Designing a minibinder against an ArsR family regulator

A surface that mixes exposed hydrocarbon with charges and amides poses a chemical problem: a binder must cover the nonpolar parts while leaving the polar groups either wet or paired. This site, on a putative ArsR family transcriptional regulator from Rhodospirillales, sets a proline, a tryptophan and several valines among glutamines and charged residues.

The target sequence is: MEYEPTDLFAVLADLTRLRCLTLLAKEPSLCVCHLVDAMREPQPKLSKHLGVLREMGLVADERKAQWVHYSLKTDLPAWVRAALDAAFEGTNKQQPYADDAKRLKARLSPSCDKAA

The starting design, a helical minibinder of 93 residues, is: SPLVEALKNEIAEFGDQPLIVINQFLLYQGMKLAEQYGNQKALKEFDAELKKILEGYEKDVKKEGEEAEEKLYEKAIEKMEKALEKFVEIVQN

Predicted structure:
């Protein structure tokens, strides 16, 4: 996967996508319900942005039964990982990212995919 | 019902996203409503119906090929909307 720098930073320059990435950095994988609960954003919007992140090569998805799980790609070039790490250093200290993280932590104690 | 119409409008906001994405949206909304009304039995029935619709769609697309996919997708959405209508009525009662 080749990462054109202006495309990378354009993808990162969206509040919703940066919130998604920040949460995905905190867990090995998340289902969309975790992200919806944490971010309190409409699911069609989140799913579309997760699609953009997947197409950019920053996020992987995996189907588990009726659910799609998302994770950060682990095979990123060093400079891409460094850019993400710098962004996370900033987002982890500020709102709305800090409140997103609090809500995520509260929801992960019980598993959301046990509803059915 | 205003709730059903709002959820149908939100389904439309997914556009042409994969059917499993819409299926998980409906299941998630179902989980929240079942918790609100204390009706996990209705959720279990809704979950089963959504799974049947999704798996039926996937099986039909595999059989009929890409040319039929758009029509099969639209039919699956209609089935999911009908399942939603039934669920919302049952979950509240």
């Amino acid at each position: 996967m080749e990462y054109e720098p202006t495309d990378l930073f354009a993808v990162l320059a969206d509040l919703t996508r940066l919130r998604c990435l920040t949460l995905l950095a905190k867990e090995p994988s998340l289902c969309v319900c975790h992200l919806v609960d944490a971010m309190r954003e409409p699911q069609p919007k989140l799913s579309k942005h997760l699609g953009v992140l997947r197409e950019m090569g920053l996020v992987a998805d995996e189907r588990k039964a009726q659910w799609v799980h998302y994770s950060l790609k682990t095979d990123l070039p060093a400079w891409v990982r460094a850019a993400l790490d710098a962004a996370f250093e900033g987002t982890n200290k500020q709102q709305p990212y800090a409140d997103d993280a609090k809500r995520l932590k509260a929801r992960l104690s019980p598993s959301c995919d046990k509803a059915a | 019902s205003p709730l059903v119409e709002a959820l149908k409008n939100e389904i439309a906001e997914f556009g042409d996203q994969p059917l499993i994405v819409i299926n998980q949206f409906l299941l998630y909304q179902g989980m929240k409503l079942a918790e609100q009304y204390g009706n996990q039995k209705a959720l279990k029935e809704f979950d089963a119906e959504l799974k049947k619709i999704l798996e039926g769609y996937e099986k039909d697309v595999k059989k009929e090929g890409e040319e039929a996919e758009e029509k099969l997708y639209e039919k699956a959405i209609e089935k999911m909307e009908k399942a939603l209508e039934k669920f919302v009525e049952i979950v509240q009662n």

Structures and outcomes here are all computed, with a prediction rather than a measurement behind each verdict. Each design is compared with its parent, the best design up to that point.

Glutamine in place of Met31, in the binder's second helix, is computed to be favorable. Methionine lies against target Trp67 and Ala115, whereas glutamine only grazes Trp67, so a polar group may suit this spot. Elsewhere, binder Asn23 replaces binder Asp47 as hydrogen-bond partner to target Gln66, and binder Lys32 gains a salt bridge with target Asp37. This design becomes the parent.

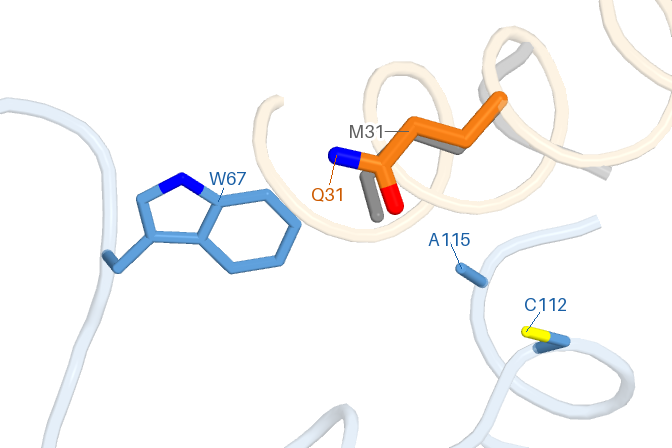
Glutamine (orange) in place of Met31 (gray), with target Trp67, Cys112 and Ala115 in blue. These views use one predicted model apiece and draw its polar contacts as dashes; the text counts only contacts that most of the models share.

With leucine in place of Gln17, in the loop before the second helix, computed binding goes down sharply. Leucine keeps the contact with target Ser47 and adds target Lys48, which also gains a hydrogen bond from the backbone of binder Glu13. These added contacts do not explain the loss, and the parent stays.

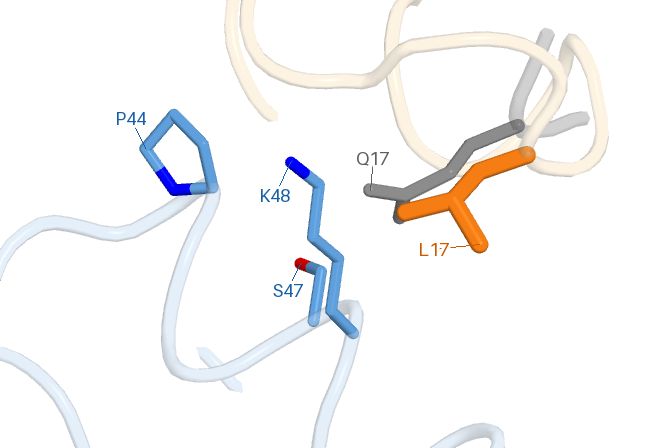
Leucine in place of Gln17, with target Pro44, Ser47 and Lys48.

Glutamine in place of Glu10, in the first helix, leaves computed binding about level. Contact with target Pro44 becomes lighter, suggesting that neither the charge nor a snug fit is essential here. The substitution is not kept.

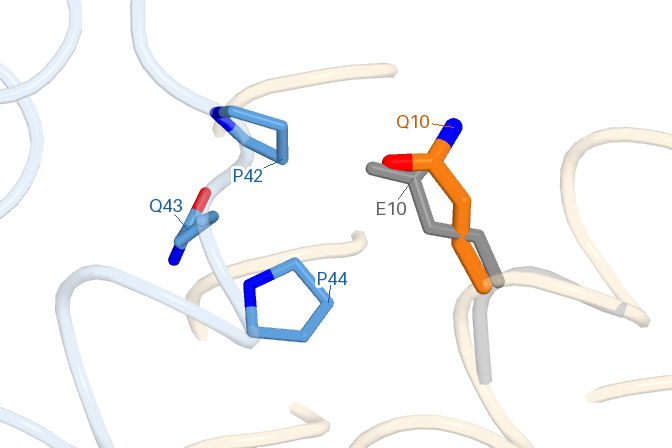
Glutamine in place of Glu10, with target Pro42, Gln43 and Pro44.

Leucine in place of Gln17 together with serine in place of Asp47, in the binder's third helix, underperforms in silico. Leucine makes the same contacts as before, and serine hydrogen-bonds to target Gln66, which the aspartate only brushes. That may be why the loss is milder than with leucine alone, but the pair is dropped.

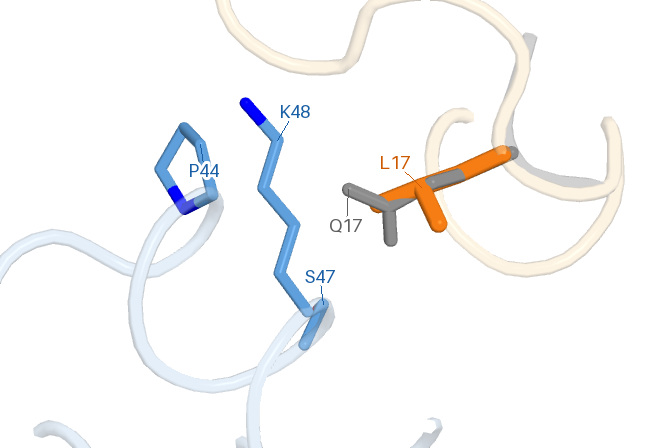
Leucine in place of Gln17, near target Pro44, Ser47 and Lys48.

Leucine in place of Gln17 together with aspartate in place of Val21, in the second helix, outperforms the parent in silico. Leucine again meets target Ser47 and Lys48, and the backbone bond from binder Glu13 returns. Aspartate, like valine, skims target Gln43 and Ser47, and it just reaches Tyr70. Binder Asp47 gains a backbone hydrogen bond to target Gln66, while binder Lys32 loses its salt bridge.

Since leucine alone is strongly unfavorable, the substitution at position 21 makes the difference, perhaps by putting a polar group among polar neighbors. Aspartate is not tested alone, so whether leucine contributes is unknown. Both pass into the new parent.

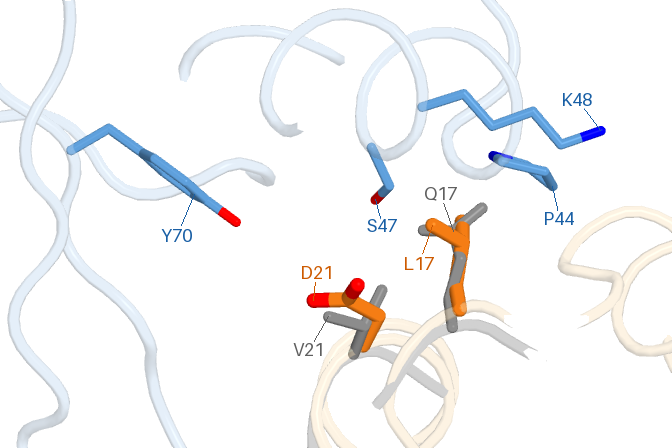
Leucine and aspartate in place of Gln17 and Val21, with target Pro44, Ser47, Lys48 and Tyr70.

Glutamate in place of Gln36, in the second helix, is computed to be roughly neutral. Neither side chain has lasting contact with the target. The salt bridge from binder Lys32 to target Asp37 reappears without evident benefit, and the parent is unchanged.

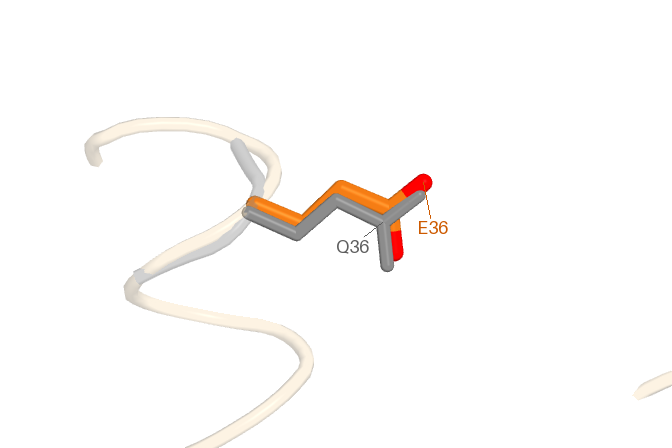
Glutamate in place of Gln36, with no target residue near enough to draw.

Serine in place of Leu54, in the third helix, is expected to reduce affinity. Leucine's faint contacts with target Arg63 and Gln66 disappear, as does the hydrogen bond from binder Asn23 to Gln66. Leucine, which stays, may help position the residues that engage the target directly.

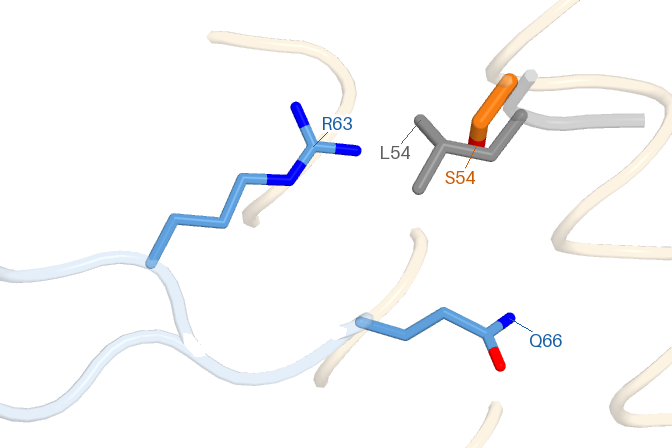
Serine in place of Leu54, with target Arg63 and Gln66.

Histidine in place of Asp21 makes little difference in silico. It keeps the light contacts with target Gln43, Ser47 and Tyr70 and adds one with Val68. Aspartate is retained, although polarity seems to matter more here than negative charge.

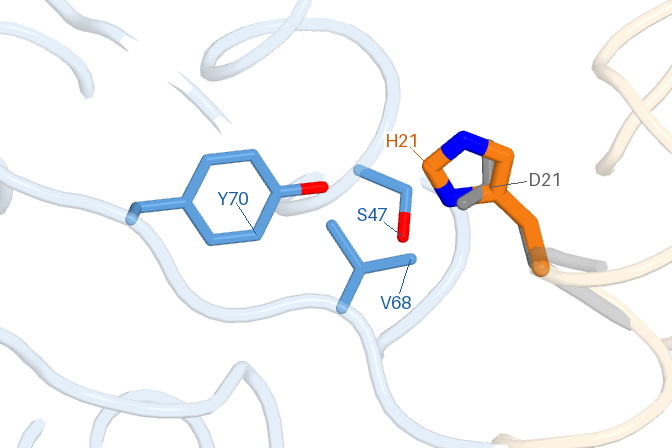
Histidine in place of Asp21, with target Ser47, Val68 and Tyr70.

Tyrosine in place of Glu10 is computed to be unfavorable and is set aside. Both side chains rest on target Pro44, so the contacts offer no explanation. Aromatic rings often pair well with proline, but no such benefit appears here.

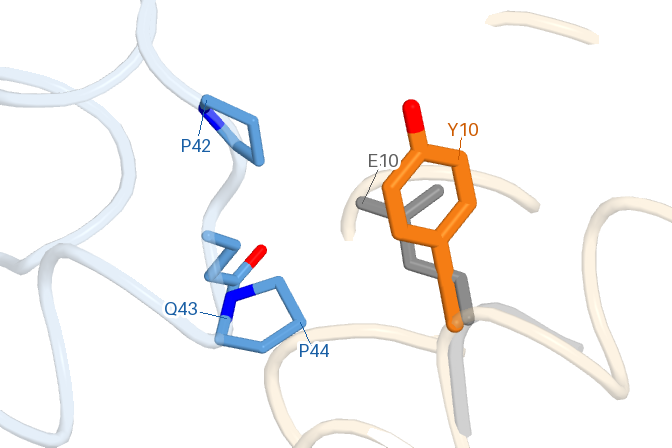
Tyrosine in place of Glu10, with target Pro42, Gln43 and Pro44.

With phenylalanine in place of Tyr28, in the second helix, computed binding goes down. The ring still covers target Cys33, Val36 and Asp37, but without the hydroxyl it cannot hydrogen-bond to Asp37. Covering a carboxylate without that partner probably carries a cost, even though binder Lys32 regains its salt bridge. Binder Gln24 also loses contact with target Val32. Tyrosine stays.

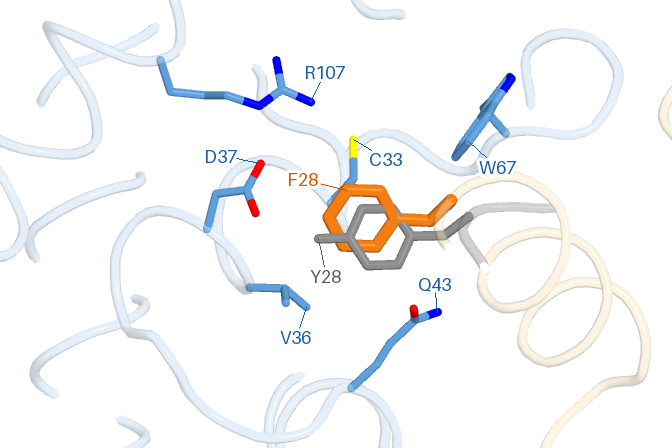
Phenylalanine in place of Tyr28, with target residues including Cys33, Val36 and Asp37.

Serine in place of Glu58, in the third helix, underperforms in silico and is not adopted. Glutamate forms a salt bridge with target Arg63, whereas the short, neutral serine has no stable target contact. The missing charge pair is the likely cause.

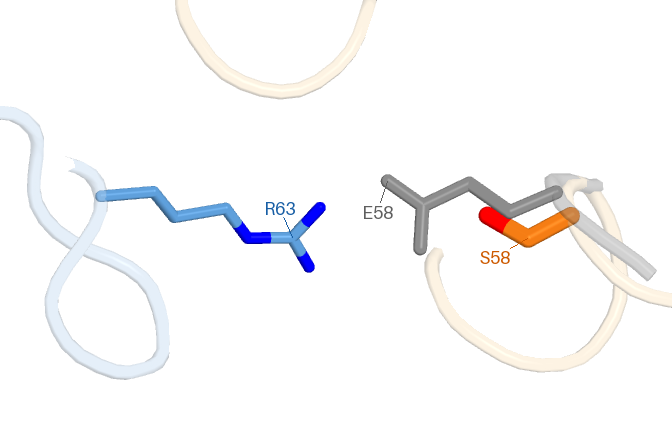
Serine in place of Glu58, with target Arg63.

Leucine in place of Gln31 is expected to reduce affinity. In this parent, glutamine sits against target Trp67; leucine adds target Ala115, as the original methionine does. Both nonpolar residues fare worse than glutamine, which suggests a preference for polarity over extra contact. Glutamine remains.

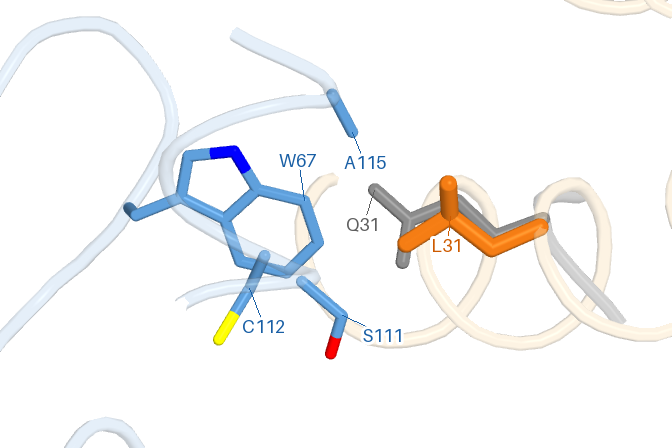
Leucine in place of Gln31, with target Trp67, Ser111, Cys112 and Ala115.

With serine in place of Ile20, in the second helix, computed binding falls steeply. Isoleucine nestles against target Arg63, Gln66 and Val68, all of which serine scarcely reaches. The branched hydrocarbon probably fills the space between the valine and the carbon stems of the two polar residues, and the parent keeps it.

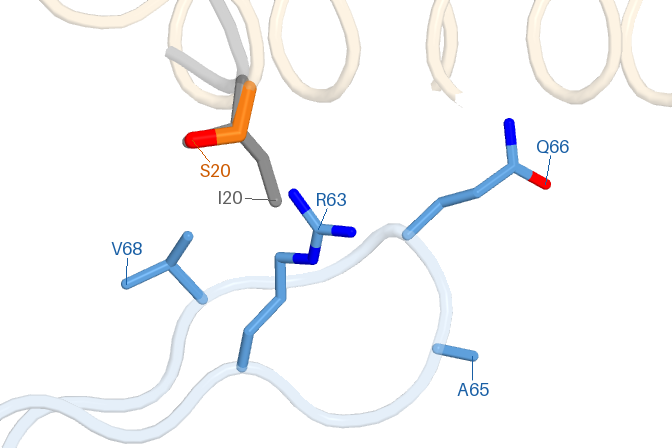
Serine in place of Ile20, with target Arg63, Ala65, Gln66 and Val68.

Tyrosine in place of Glu58 is computed to be unfavorable. It lies along target Arg63 and hydrogen-bonds to it, but the salt bridge is gone. With small and large neutral residues both falling short, charge appears to be what counts, and glutamate stays.

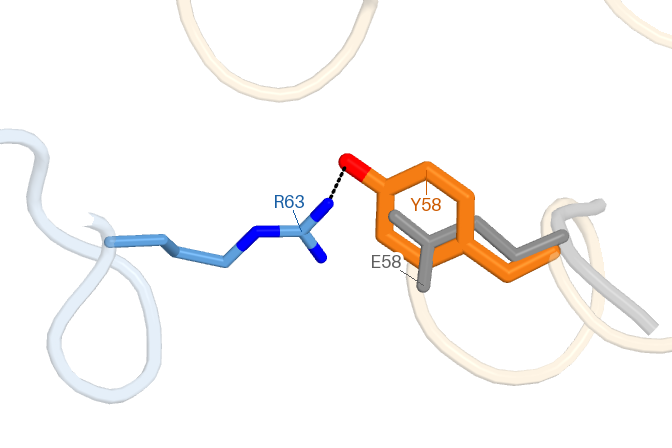
Tyrosine in place of Glu58, with target Arg63.

Lysine in place of Glu10 underperforms in silico and is discarded. Firm contact with target Pro44 gives way to glancing contacts with Pro42 and Pro44. Glutamine loosens that contact without penalty in an earlier parent, so lysine's positive charge or length is the likelier cause.

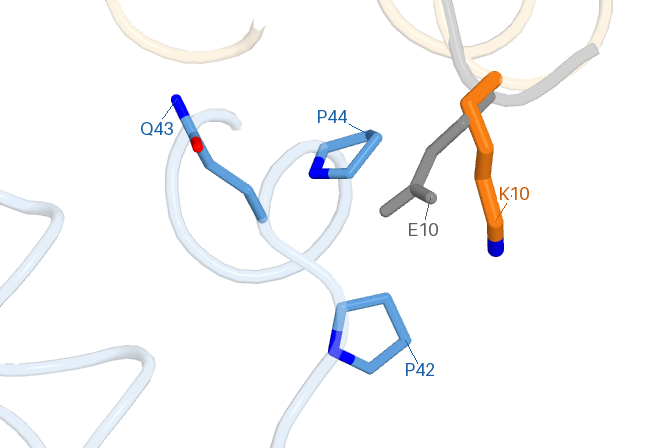
Lysine in place of Glu10, with target Pro42, Gln43 and Pro44.

Isoleucine in place of Phe14, in the first helix, is expected to reduce affinity greatly. Phenylalanine spans target Gln43 and Pro44, while isoleucine holds only the proline. Binder Glu10 and Glu13 come away from Pro44, and Glu13 loses its bond to target Lys48. The ring, which is retained, seems to seat this whole stretch of helix.

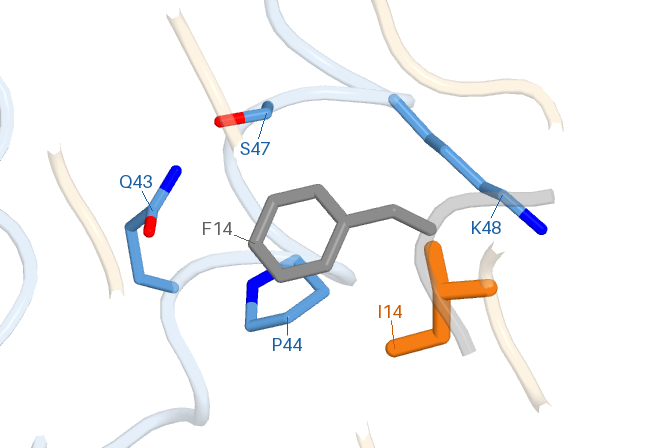
Isoleucine in place of Phe14, with target Gln43, Pro44, Ser47 and Lys48.

Leucine in place of Phe25, in the second helix, is computed to be strongly unfavorable. Leucine keeps contact with target Gln43, adds a backbone hydrogen bond to it and reaches Pro44. However, binder Phe14 loses target Gln43, and binder Glu13 loses target Pro44 and Lys48. The smaller side chain may let the interface settle differently, at the first helix's expense. The parent stands.

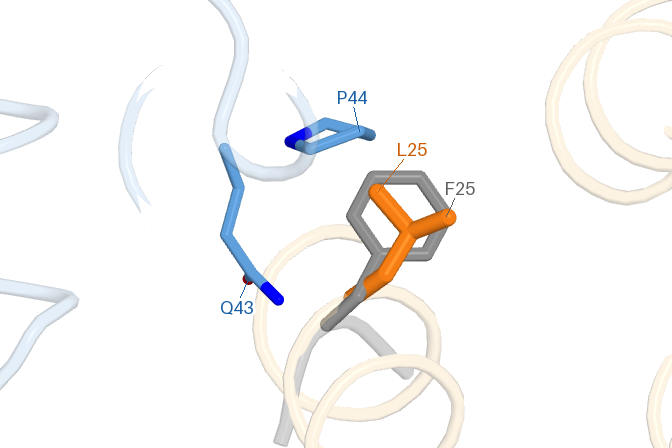
Leucine in place of Phe25, with target Gln43 and Pro44.

Alanine in place of Phe14 underperforms by a wide margin in silico and is not kept. Its methyl group only grazes target Pro44 and Lys48. Binder Leu17 and Phe25 now meet Pro44, while binder Glu10 and Glu13 lose it. As with isoleucine, the new contacts apparently cannot replace the aromatic ring.

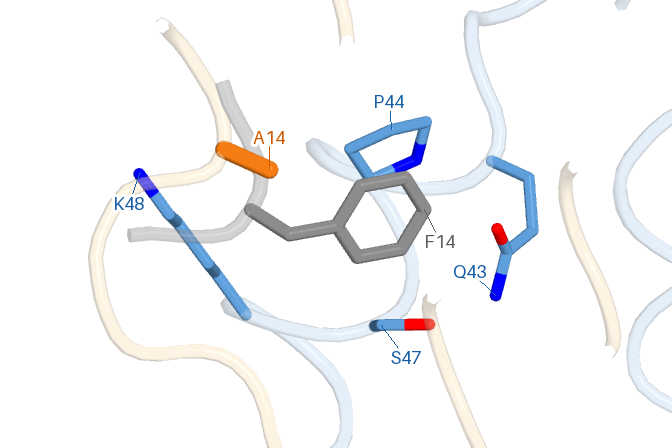
Alanine in place of Phe14, with target Gln43, Pro44, Ser47 and Lys48.

The best design overall carries leucine in place of Gln17, aspartate in place of Val21 and glutamine in place of Met31. Its computed binding is far better than that of the starting design, and its interface is predicted with confidence.

Its sequence is: SPLVEALKNEIAEFGDLPLIDINQFLLYQGQKLAEQYGNQKALKEFDAELKKILEGYEKDVKKEGEEAEEKLYEKAIEKMEKALEKFVEIVQN

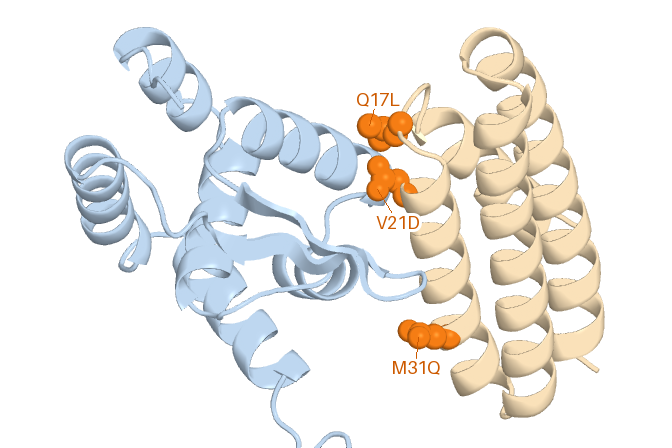
The final complex, with the target pale blue, the binder pale orange and the substituted side chains as orange spheres.

For this target, the predictions favor a binder built around aromatic rings at positions 14 and 25, by target Gln43 and Pro44, and a bulky aliphatic residue at position 20, against target Arg63, Gln66 and Val68. They also favor partners for the target's charges: a tyrosine hydroxyl at position 28 for Asp37 and a carboxylate at position 58 for Arg63. Binder Gln24 hydrogen-bonds to the backbone of target Val68, though no substitution tests its importance.

Around this core, the predictions prefer glutamine at binder position 31, leucine at 54 and a polar residue at 21 when leucine occupies 17. Position 10 accepts glutamate or glutamine more readily than tyrosine or lysine. The changes to avoid are shrinking the nonpolar anchors and removing the polar partners at positions 28 and 58, which lower predicted binding even when new contacts appear.